Scientist: Here are the two sequences, with the antibody given as its heavy and light variable domains.
Target, an antitoxin: MLHTNATSFRKNLFSLLENAVKYNECININTKIGNAVVISEDEYNSMVETLKILSNPAMKEKVMKGKDTPLSECMDESEVQW
Starting antibody, heavy-chain then light-chain: VH: EVQLQQSGPELVKPGASVKMSCKASGYKLTFHRTHWVKQKPGQGLEWIGYIIRLIDYAKYNEKFKGKATLTSDKSSSTAYMELSSLTSEDSAVYYCARGYIIIYWGQGTLVTVSA VL: DIVMTQSPATLSVTPGDRVSLSCRASQSIDRNLHWYRQKSHESPRLLIKYATTLESGIPSRFSGSGSGSDFTLSINSVEPEDVGVYYCQNSYLGSTTFGSGTKLEIK

Predicted starting complex, target first:
Amino acid sequence: MLHTNATSFRKNLFSLLENAVKYNECININTKIGNAVVISEDEYNSMVETLKILSNPAMKEKVMKGKDTPLSECMDESEVQW
Amino acid sequence: EVQLQQSGPELVKPGASVKMSCKASGYKLTFHRTHWVKQKPGQGLEWIGYIIRLIDYAKYNEKFKGKATLTSDKSSSTAYMELSSLTSEDSAVYYCARGYIIIYWGQGTLVTVSA
Amino acid sequence: DIVMTQSPATLSVTPGDRVSLSCRASQSIDRNLHWYRQKSHESPRLLIKYATTLESGIPSRFSGSGSGSDFTLSINSVEPEDVGVYYCQNSYLGSTTFGSGTKLEIK
């Protein structure tokens, strides 16, 4: 996850949006009123559909037994080089 | 640059199995699905299935259940498809592709089944 | 199962012509319809997503219209590089179904 603030995000708006859309980068924006996350529409739809799959009790139990949750990889993988 | 690099062409005998790979680079691997698509020479595109690496979930086109097996490597960005009990009808180019909608395509893996 | 029907099967045109390619779904799929072009010996390339949204890097002569079950891909002024097979693809409710394709040829 790429971390930035509101001022830097505004300054680099188009390049950061390109990173999110083309390279699937998650962007955390720190502001005075809290943090916001920017992800691509395609990533958002993928997350929603994965959550629908996980609403199945058998699949939910399998995931909770020691596998990473679907959300944790996006938020925790800020150091991975692509 | 986002790339899906597929394994090289395969020449195989009827009745054998083949396993091919699809590796993503230049792109963060998260919730995205890896789709697999068949295209016989001079014919259209036929969806085989997809796999979601993060939850180890595969969904198949009913036509390909028992023919195709989709897997992924937990530690890398590599997805795999294995085709079993090969016949001449399995001779095709096999693409991998990624995205919720299909955005990124690999270059294809040619499979030729020949006696 | 949702069947995607494309017409015509082949379209022969002169450079500069305005062309329209049709895709029909067997039931309403809202705007969950995407268009691809496949040039000879290449992988397919996304042109239009969600019926009307032009993908980044695709020329503005391409446009998409429709919703529900009837969709159209338009090319305002065909260029020689537009030769290929055009596929529509349904993604409604997480399904994946391709149409049979429309082959675009230059006379």
Where on the antitoxin does the antibody sit?

Colleague: On a mostly helical face, running from the antitoxin's K22 to V63, with N24 and E25 in a loop at one edge. The target's E25, E41, D42, E43 and E49 make much of it acidic, while its M47, I53, L54, M59 and V63 offer greasy surface. The heavy-chain does most of the work: K28 pairs with the target's E25, F31 covers M47 and T50, and I55 and Y57 reach I53. Numbering is sequential along each chain. The structures are computed, and so are the verdicts on binding, which come from scoring those modelled interfaces; nothing here is measured.

Scientist: Start with heavy-chain CDR-H1, L to G at position 29. What becomes of that candidate?

Colleague: It is far superior by the score and becomes the incumbent. L29 only grazes the target's E77. G29 instead forms a backbone-to-backbone hydrogen bond with the target's N24, and the modelled pose shifts. Heavy-chain E1 gains a backbone hydrogen bond to Y23, though R33 loses its packing on E49. Probably a residue without a bulky side chain lets the loop settle closer.

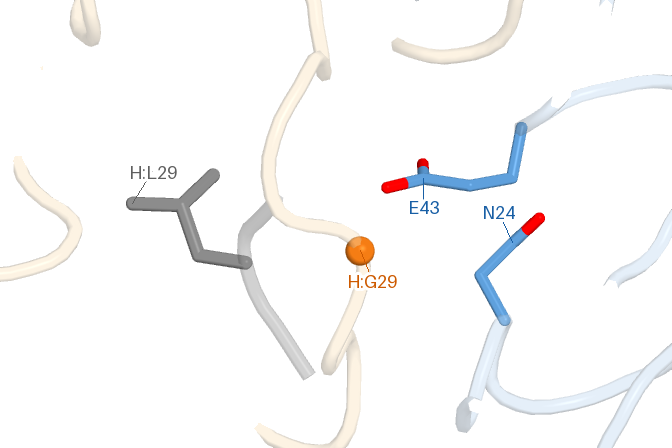
Heavy-chain L to G at position 29, old side chain gray, new one orange and target residues N24 and E43 blue, with the old binder laid onto the new pose. Only one of the repeated predictions is pictured each time, with dashes for its possible hydrogen bonds; some don't hold up in repeat predictions, and the text doesn't count them.

Scientist: Next door, K to R at heavy-chain position 28?

Colleague: Predicted to be harmless, with no real change, so the incumbent stays. K28 has a salt bridge with the target's E25 and a backbone-to-backbone hydrogen bond with Y23, and R28 keeps both. Both side chains are positively charged, which likely explains the tie.

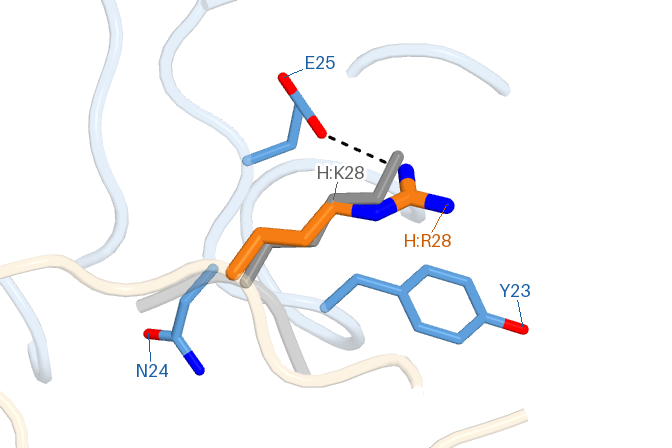
Heavy-chain K to R at position 28, with target residues Y23, N24 and E25.

Scientist: And two light-chain edits together in CDR-L1, D to G at position 30 and R to N at position 31?

Colleague: The score hardly moves, and the incumbent holds. Neither position has a steady contact with the antitoxin before or after. Heavy-chain Y57 loses its packing on the target's M59, at no visible cost. Distance from the target probably makes these edits neutral.

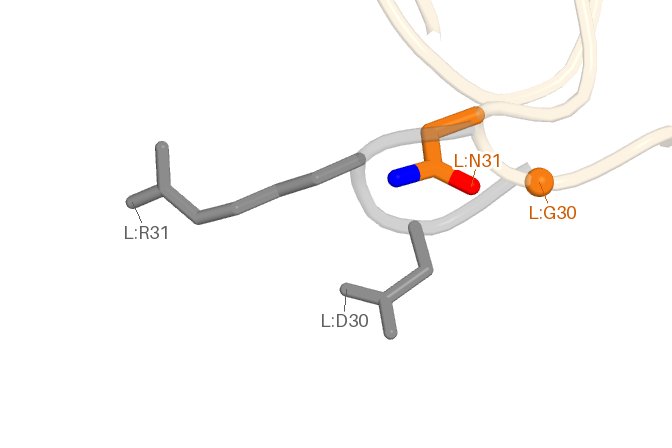
Light-chain D to G at position 30 and R to N at position 31, with no target residue close enough to be drawn.

Scientist: Take three heavy-chain CDR-H1 edits at once: K to R at position 28, H to G at position 32 and R to K at position 33.

Colleague: A plain predicted gain, and all three carry forward in the new incumbent. R28 keeps its bonds to the target's Y23 and E25 and now packs against Y23 too. H32 makes only slight contact with E43, and G32 does little more. K33 forms a salt bridge with E49, where R33 had only a loose touch. That new charge pairing may help, but the three edits aren't separated.

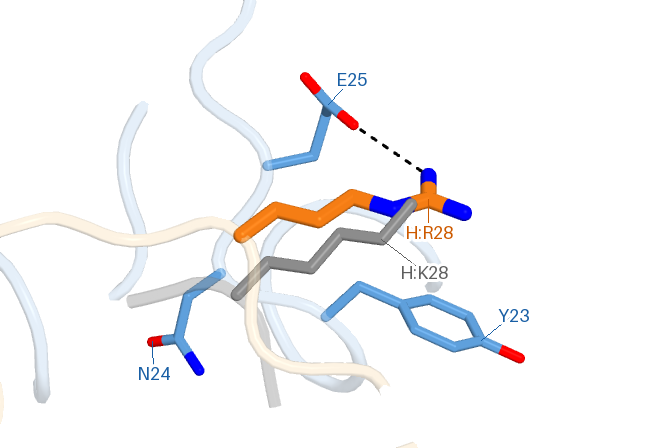
Heavy-chain K to R at position 28, with target residues Y23, N24 and E25.

Scientist: What about one edit in each heavy-chain CDR: G to A at position 32, L to I at position 54 and G to F at position 99?

Colleague: This candidate is far inferior by the score, so the incumbent stays. A32 touches the target as lightly as G32 did, and position 54 has no steady contact either way. F99 packs on the target's D42, while neighbouring Y100 loses its own packing there. A large aromatic crowding Y100 is a plausible cause, though the trial can't isolate it.

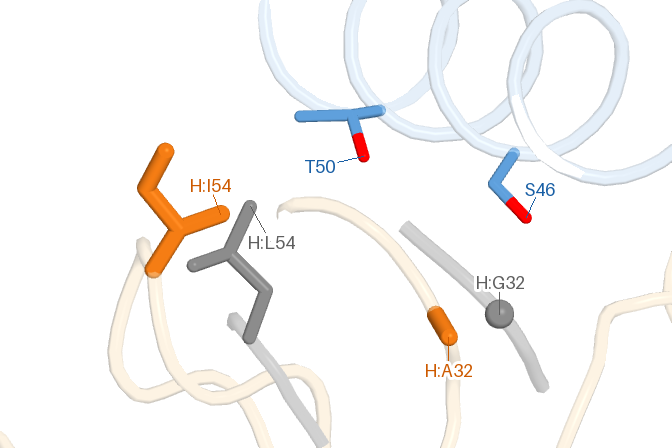
Heavy-chain L to I at position 54 and G to A at position 32, with target residues S46 and T50.

Scientist: Back in CDR-H1, Y to I at heavy-chain position 27 with F to L at position 31?

Colleague: A large predicted loss; neither edit is kept. Y27 packs on the target's N24 and hydrogen-bonds to E43, and I27 keeps only the packing. F31 covers E43, S46, M47 and T50, but L31 reaches just M47 and T50, and its backbone hydrogen bond to E43 goes as well. Smaller, non-aromatic side chains probably cover less here, and isoleucine can't replace tyrosine's hydroxyl. Which edit costs more is unknown.

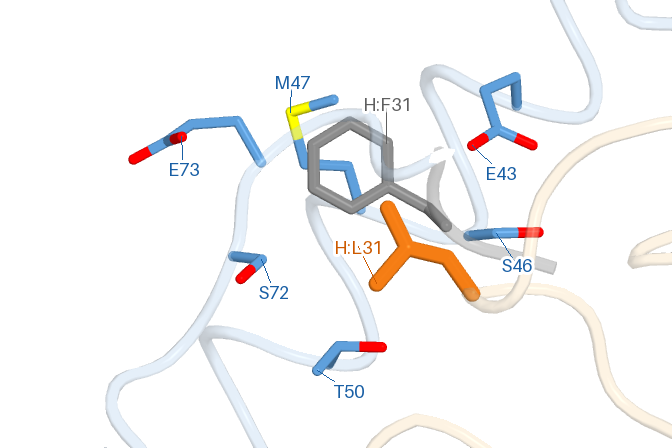
Heavy-chain F to L at position 31, with target residues E43, S46, M47, T50, S72 and E73.

Scientist: Try G to S at heavy-chain position 29 alongside G to F at position 99.

Colleague: Predicted to be very harmful, and the incumbent remains. G29 has its backbone hydrogen bond with the target's N24, while G99 just brushes D42. The model of this candidate is too uncertain to read new contacts from, so the contacts can't explain the drop or say which edit is responsible.

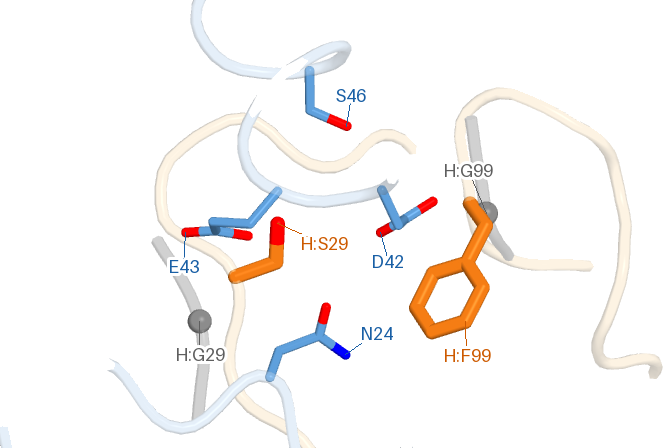
Heavy-chain G to S at position 29 and G to F at position 99, laid onto the earlier design's pose, with target residues N24, D42, E43 and S46.

Scientist: With so much acid on the target, what do R to F at heavy-chain position 28, G to R at position 99 and Y to R at position 100 do?

Colleague: Together they are far inferior by the score, and the incumbent stays. The new arginines do find acids: R99 pairs with the target's D42 and R100 with E49. But F28 loses the salt bridge with E25 and the backbone bond with Y23, keeping only a faint touch on Y23 and N24. Losing that charge pair may outweigh the new ones, but the edits came as a set.

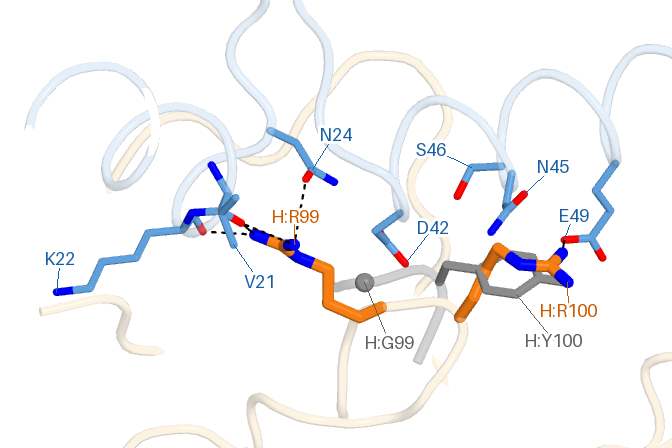
Heavy-chain Y to R at position 100 and G to R at position 99, with target residues V21, K22, N24, D42, N45, S46 and E49.

Scientist: Then G to P at heavy-chain position 32, G to L at position 99 and Y to R at position 100?

Colleague: Another large predicted loss, leaving the incumbent in place. In the incumbent, Y100 packs on the target's D42, N45 and E49 and makes a backbone hydrogen bond to D42; G32 and G99 touch only lightly. The new pose can't be trusted, so the cause stays open.

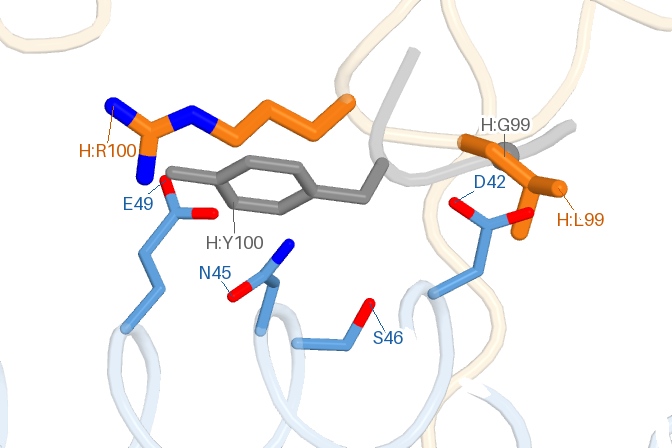
Heavy-chain Y to R at position 100 and G to L at position 99, with target residues D42, N45, S46 and E49.

Scientist: How about G to S at heavy-chain position 32, I to P at heavy-chain position 102 and L to G at light-chain position 93?

Colleague: Inferior by the score, plainly though not drastically, and not adopted. S32 adds only a light touch on the target's D42, and the other two positions lack steady contacts before and after. Heavy-chain Y100 stops packing on D42, yet Y27 gains a hydrogen bond to N24 and Y50 one to E49. The contacts don't account for the result.

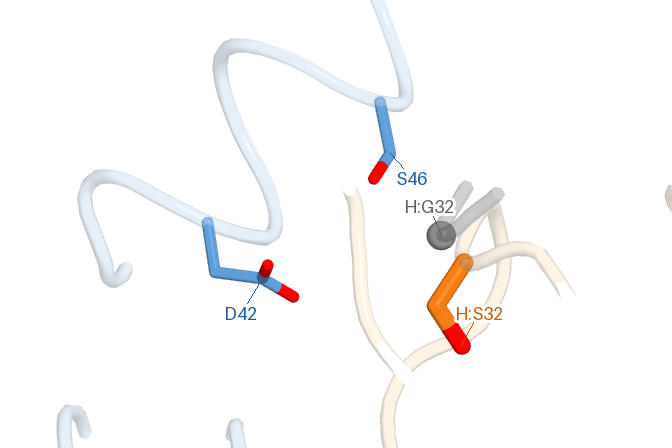
Heavy-chain G to S at position 32, with target residues D42 and S46.

Scientist: A single light-chain edit in CDR-L1, N to K at position 32?

Colleague: Essentially level with the incumbent, which stays. Neither N32 nor K32 has a steady contact with the antitoxin. The added positive charge is probably too far away to matter.

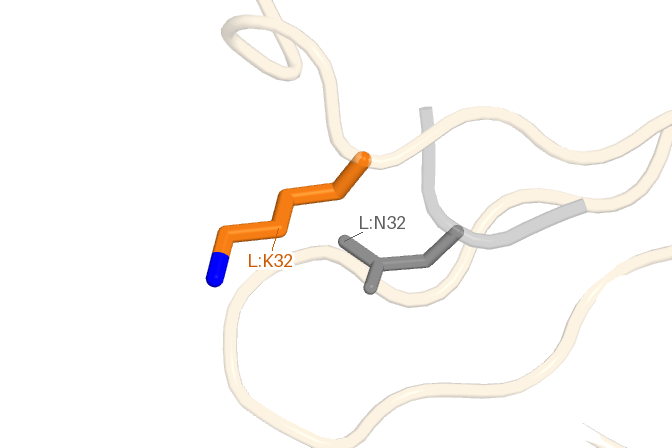
Light-chain N to K at position 32, with no target residue close enough to be drawn.

Scientist: In heavy-chain CDR-H3, I to P at position 102 together with Y to E at position 104?

Colleague: A plain predicted gain, so both edits join the incumbent. Position 102 still has no steady contact, and E104 gives up Y104's light touch on the target's V21 and K22. The benefit seems indirect: the pose shifts, heavy-chain R98 forms a salt bridge with D42, and I103 packs there as Y100 lets go. A new pairing of opposite charges may be what helps, but the two edits can't be told apart.

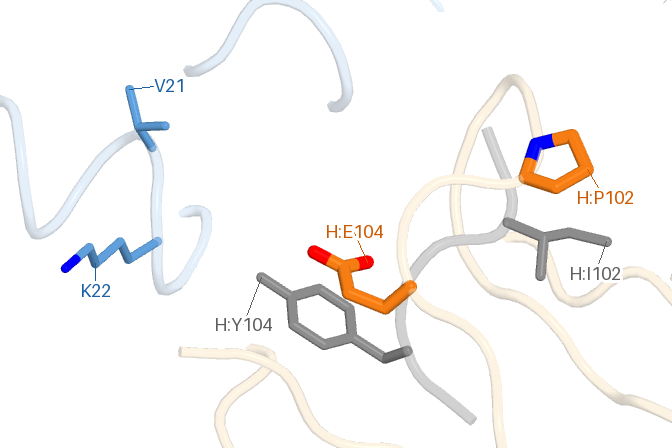
Heavy-chain Y to E at position 104 and I to P at position 102, with target residues V21 and K22.

Scientist: On the light-chain, Y to A at position 50 in CDR-L2 and G to D at position 94 in CDR-L3?

Colleague: Predicted to be harmful, by a plain margin, and the incumbent holds. Y50 hydrogen-bonds to the target's N45, and A50 reaches nothing. D94 packs against E49, placing two negative charges together, and heavy-chain K33 loses its salt bridge with E49. Repulsion is a likely contributor, though the lost tyrosine may matter as much.

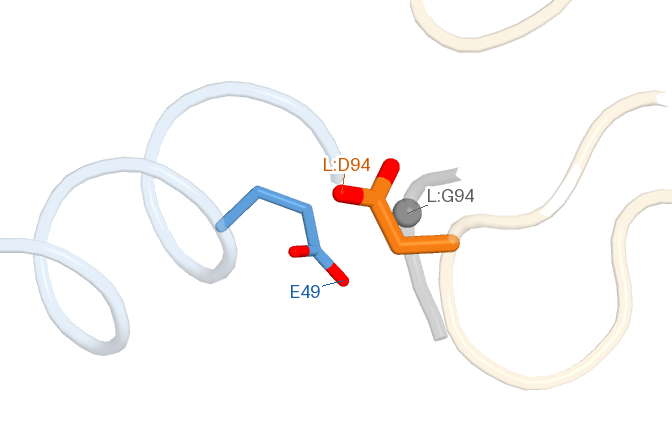
Light-chain G to D at position 94, with target residue E49.

Scientist: And A to P at heavy-chain position 58 in CDR-H2, with K to H at light-chain position 49 in the framework?

Colleague: No meaningful change is predicted, so the incumbent stays. Position 58 has no steady contact in either version. K49 has a salt bridge with the target's E41, and H49 swaps it for a hydrogen bond. Keeping a polar link to E41 may be enough.

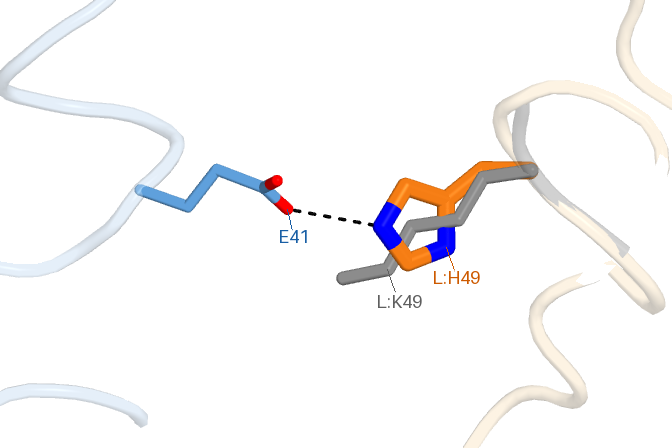
Light-chain K to H at position 49, with target residue E41 and the old binder laid onto the new pose.

Scientist: Return to heavy-chain position 28, now R to T by itself.

Colleague: Far inferior by the score; R28 is kept. R28 bonds with the backbone of the target's Y23, packs on Y23 and E25, and has a salt bridge with E25. T28 just grazes N24. Heavy-chain V2 and G29 also lose their backbone bonds, to K22 and N24. Threonine is short and uncharged, so it can't replace the pairing with E25.

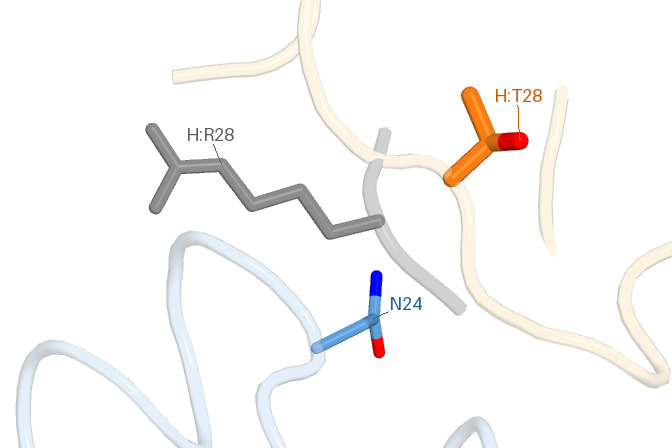
Heavy-chain R to T at position 28, with target residue N24 and the old binder laid onto the new pose.

Scientist: And G to L at heavy-chain position 29, restoring the original leucine?

Colleague: A large predicted loss, and G29 stays. L29 loses the backbone bond with the target's N24 and only skims that residue. The pose shifts, and heavy-chain E1 and V2 lose their backbone bonds to Y23 and K22. R28 and T30 gain packing on N24, evidently not enough to compensate. Leucine's bulk probably keeps the loop from sitting as closely.

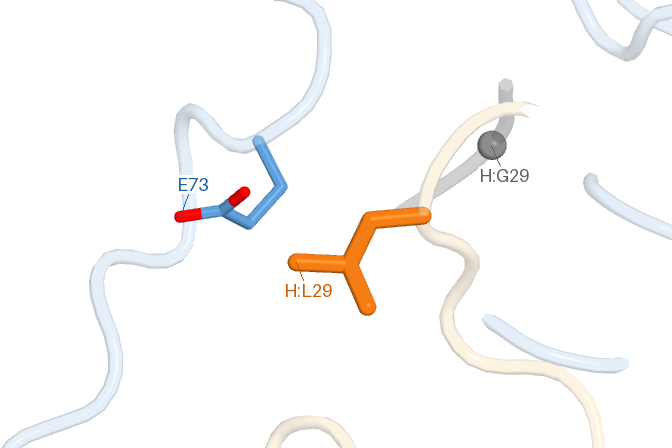
Heavy-chain G to L at position 29, with target residue E73 and the old binder laid onto the new pose.

Scientist: So which design finishes on top?

Colleague: The incumbent with six heavy-chain edits: K to R at position 28, L to G at 29, H to G at 32, R to K at 33, I to P at 102 and Y to E at 104. It is far superior to the start by the score, though its modelled interface earns only moderate confidence.
Final antibody, heavy-chain then light-chain: VH: EVQLQQSGPELVKPGASVKMSCKASGYRGTFGKTHWVKQKPGQGLEWIGYIIRLIDYAKYNEKFKGKATLTSDKSSSTAYMELSSLTSEDSAVYYCARGYIPIEWGQGTLVTVSA VL: DIVMTQSPATLSVTPGDRVSLSCRASQSIDRNLHWYRQKSHESPRLLIKYATTLESGIPSRFSGSGSGSDFTLSINSVEPEDVGVYYCQNSYLGSTTFGSGTKLEIK

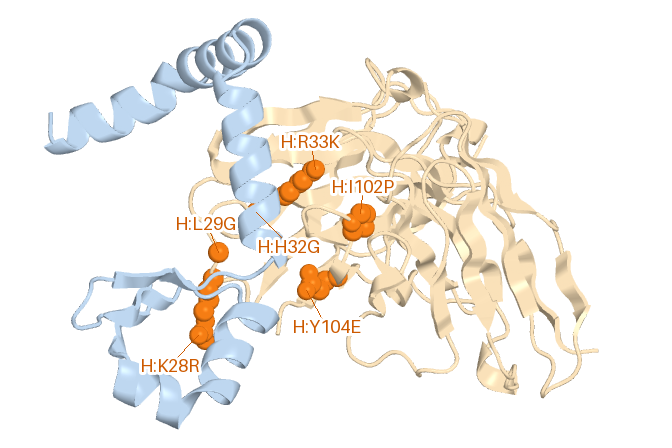
The whole final complex, target pale blue and binder pale orange, with the side chains that differ from the start as orange spheres.

Scientist: What does this antitoxin want from a binder?

Colleague: The predictions favor a heavy-chain CDR-H1 that fits closely around the target's Y23, N24 and E25. Position 28 wants a long positive side chain: lysine and arginine score alike, while threonine alone costs a lot. Position 29 wants glycine, since leucine is much worse in both directions of the swap.

Aromatic Y27 and F31 look worth keeping, but they were only edited together. K33 suits the target's acidic E49, and R98 suits D42, though neither was tested alone. I55 and Y57 cover the greasy patch around I53 and V63 in the model; no edit probes them.

Avoid bulk at heavy-chain position 99: phenylalanine, arginine and leucine all appear in candidates with large predicted losses, always beside other edits. Replacing G32 or Y100 also looks risky, with the same doubt. On the light-chain, keep Y50 and avoid negative charge at position 94, near E49, bearing in mind that those two edits were paired. Light-chain positions 30 to 32 seem free to vary, and position 49 tolerates lysine or histidine facing E41.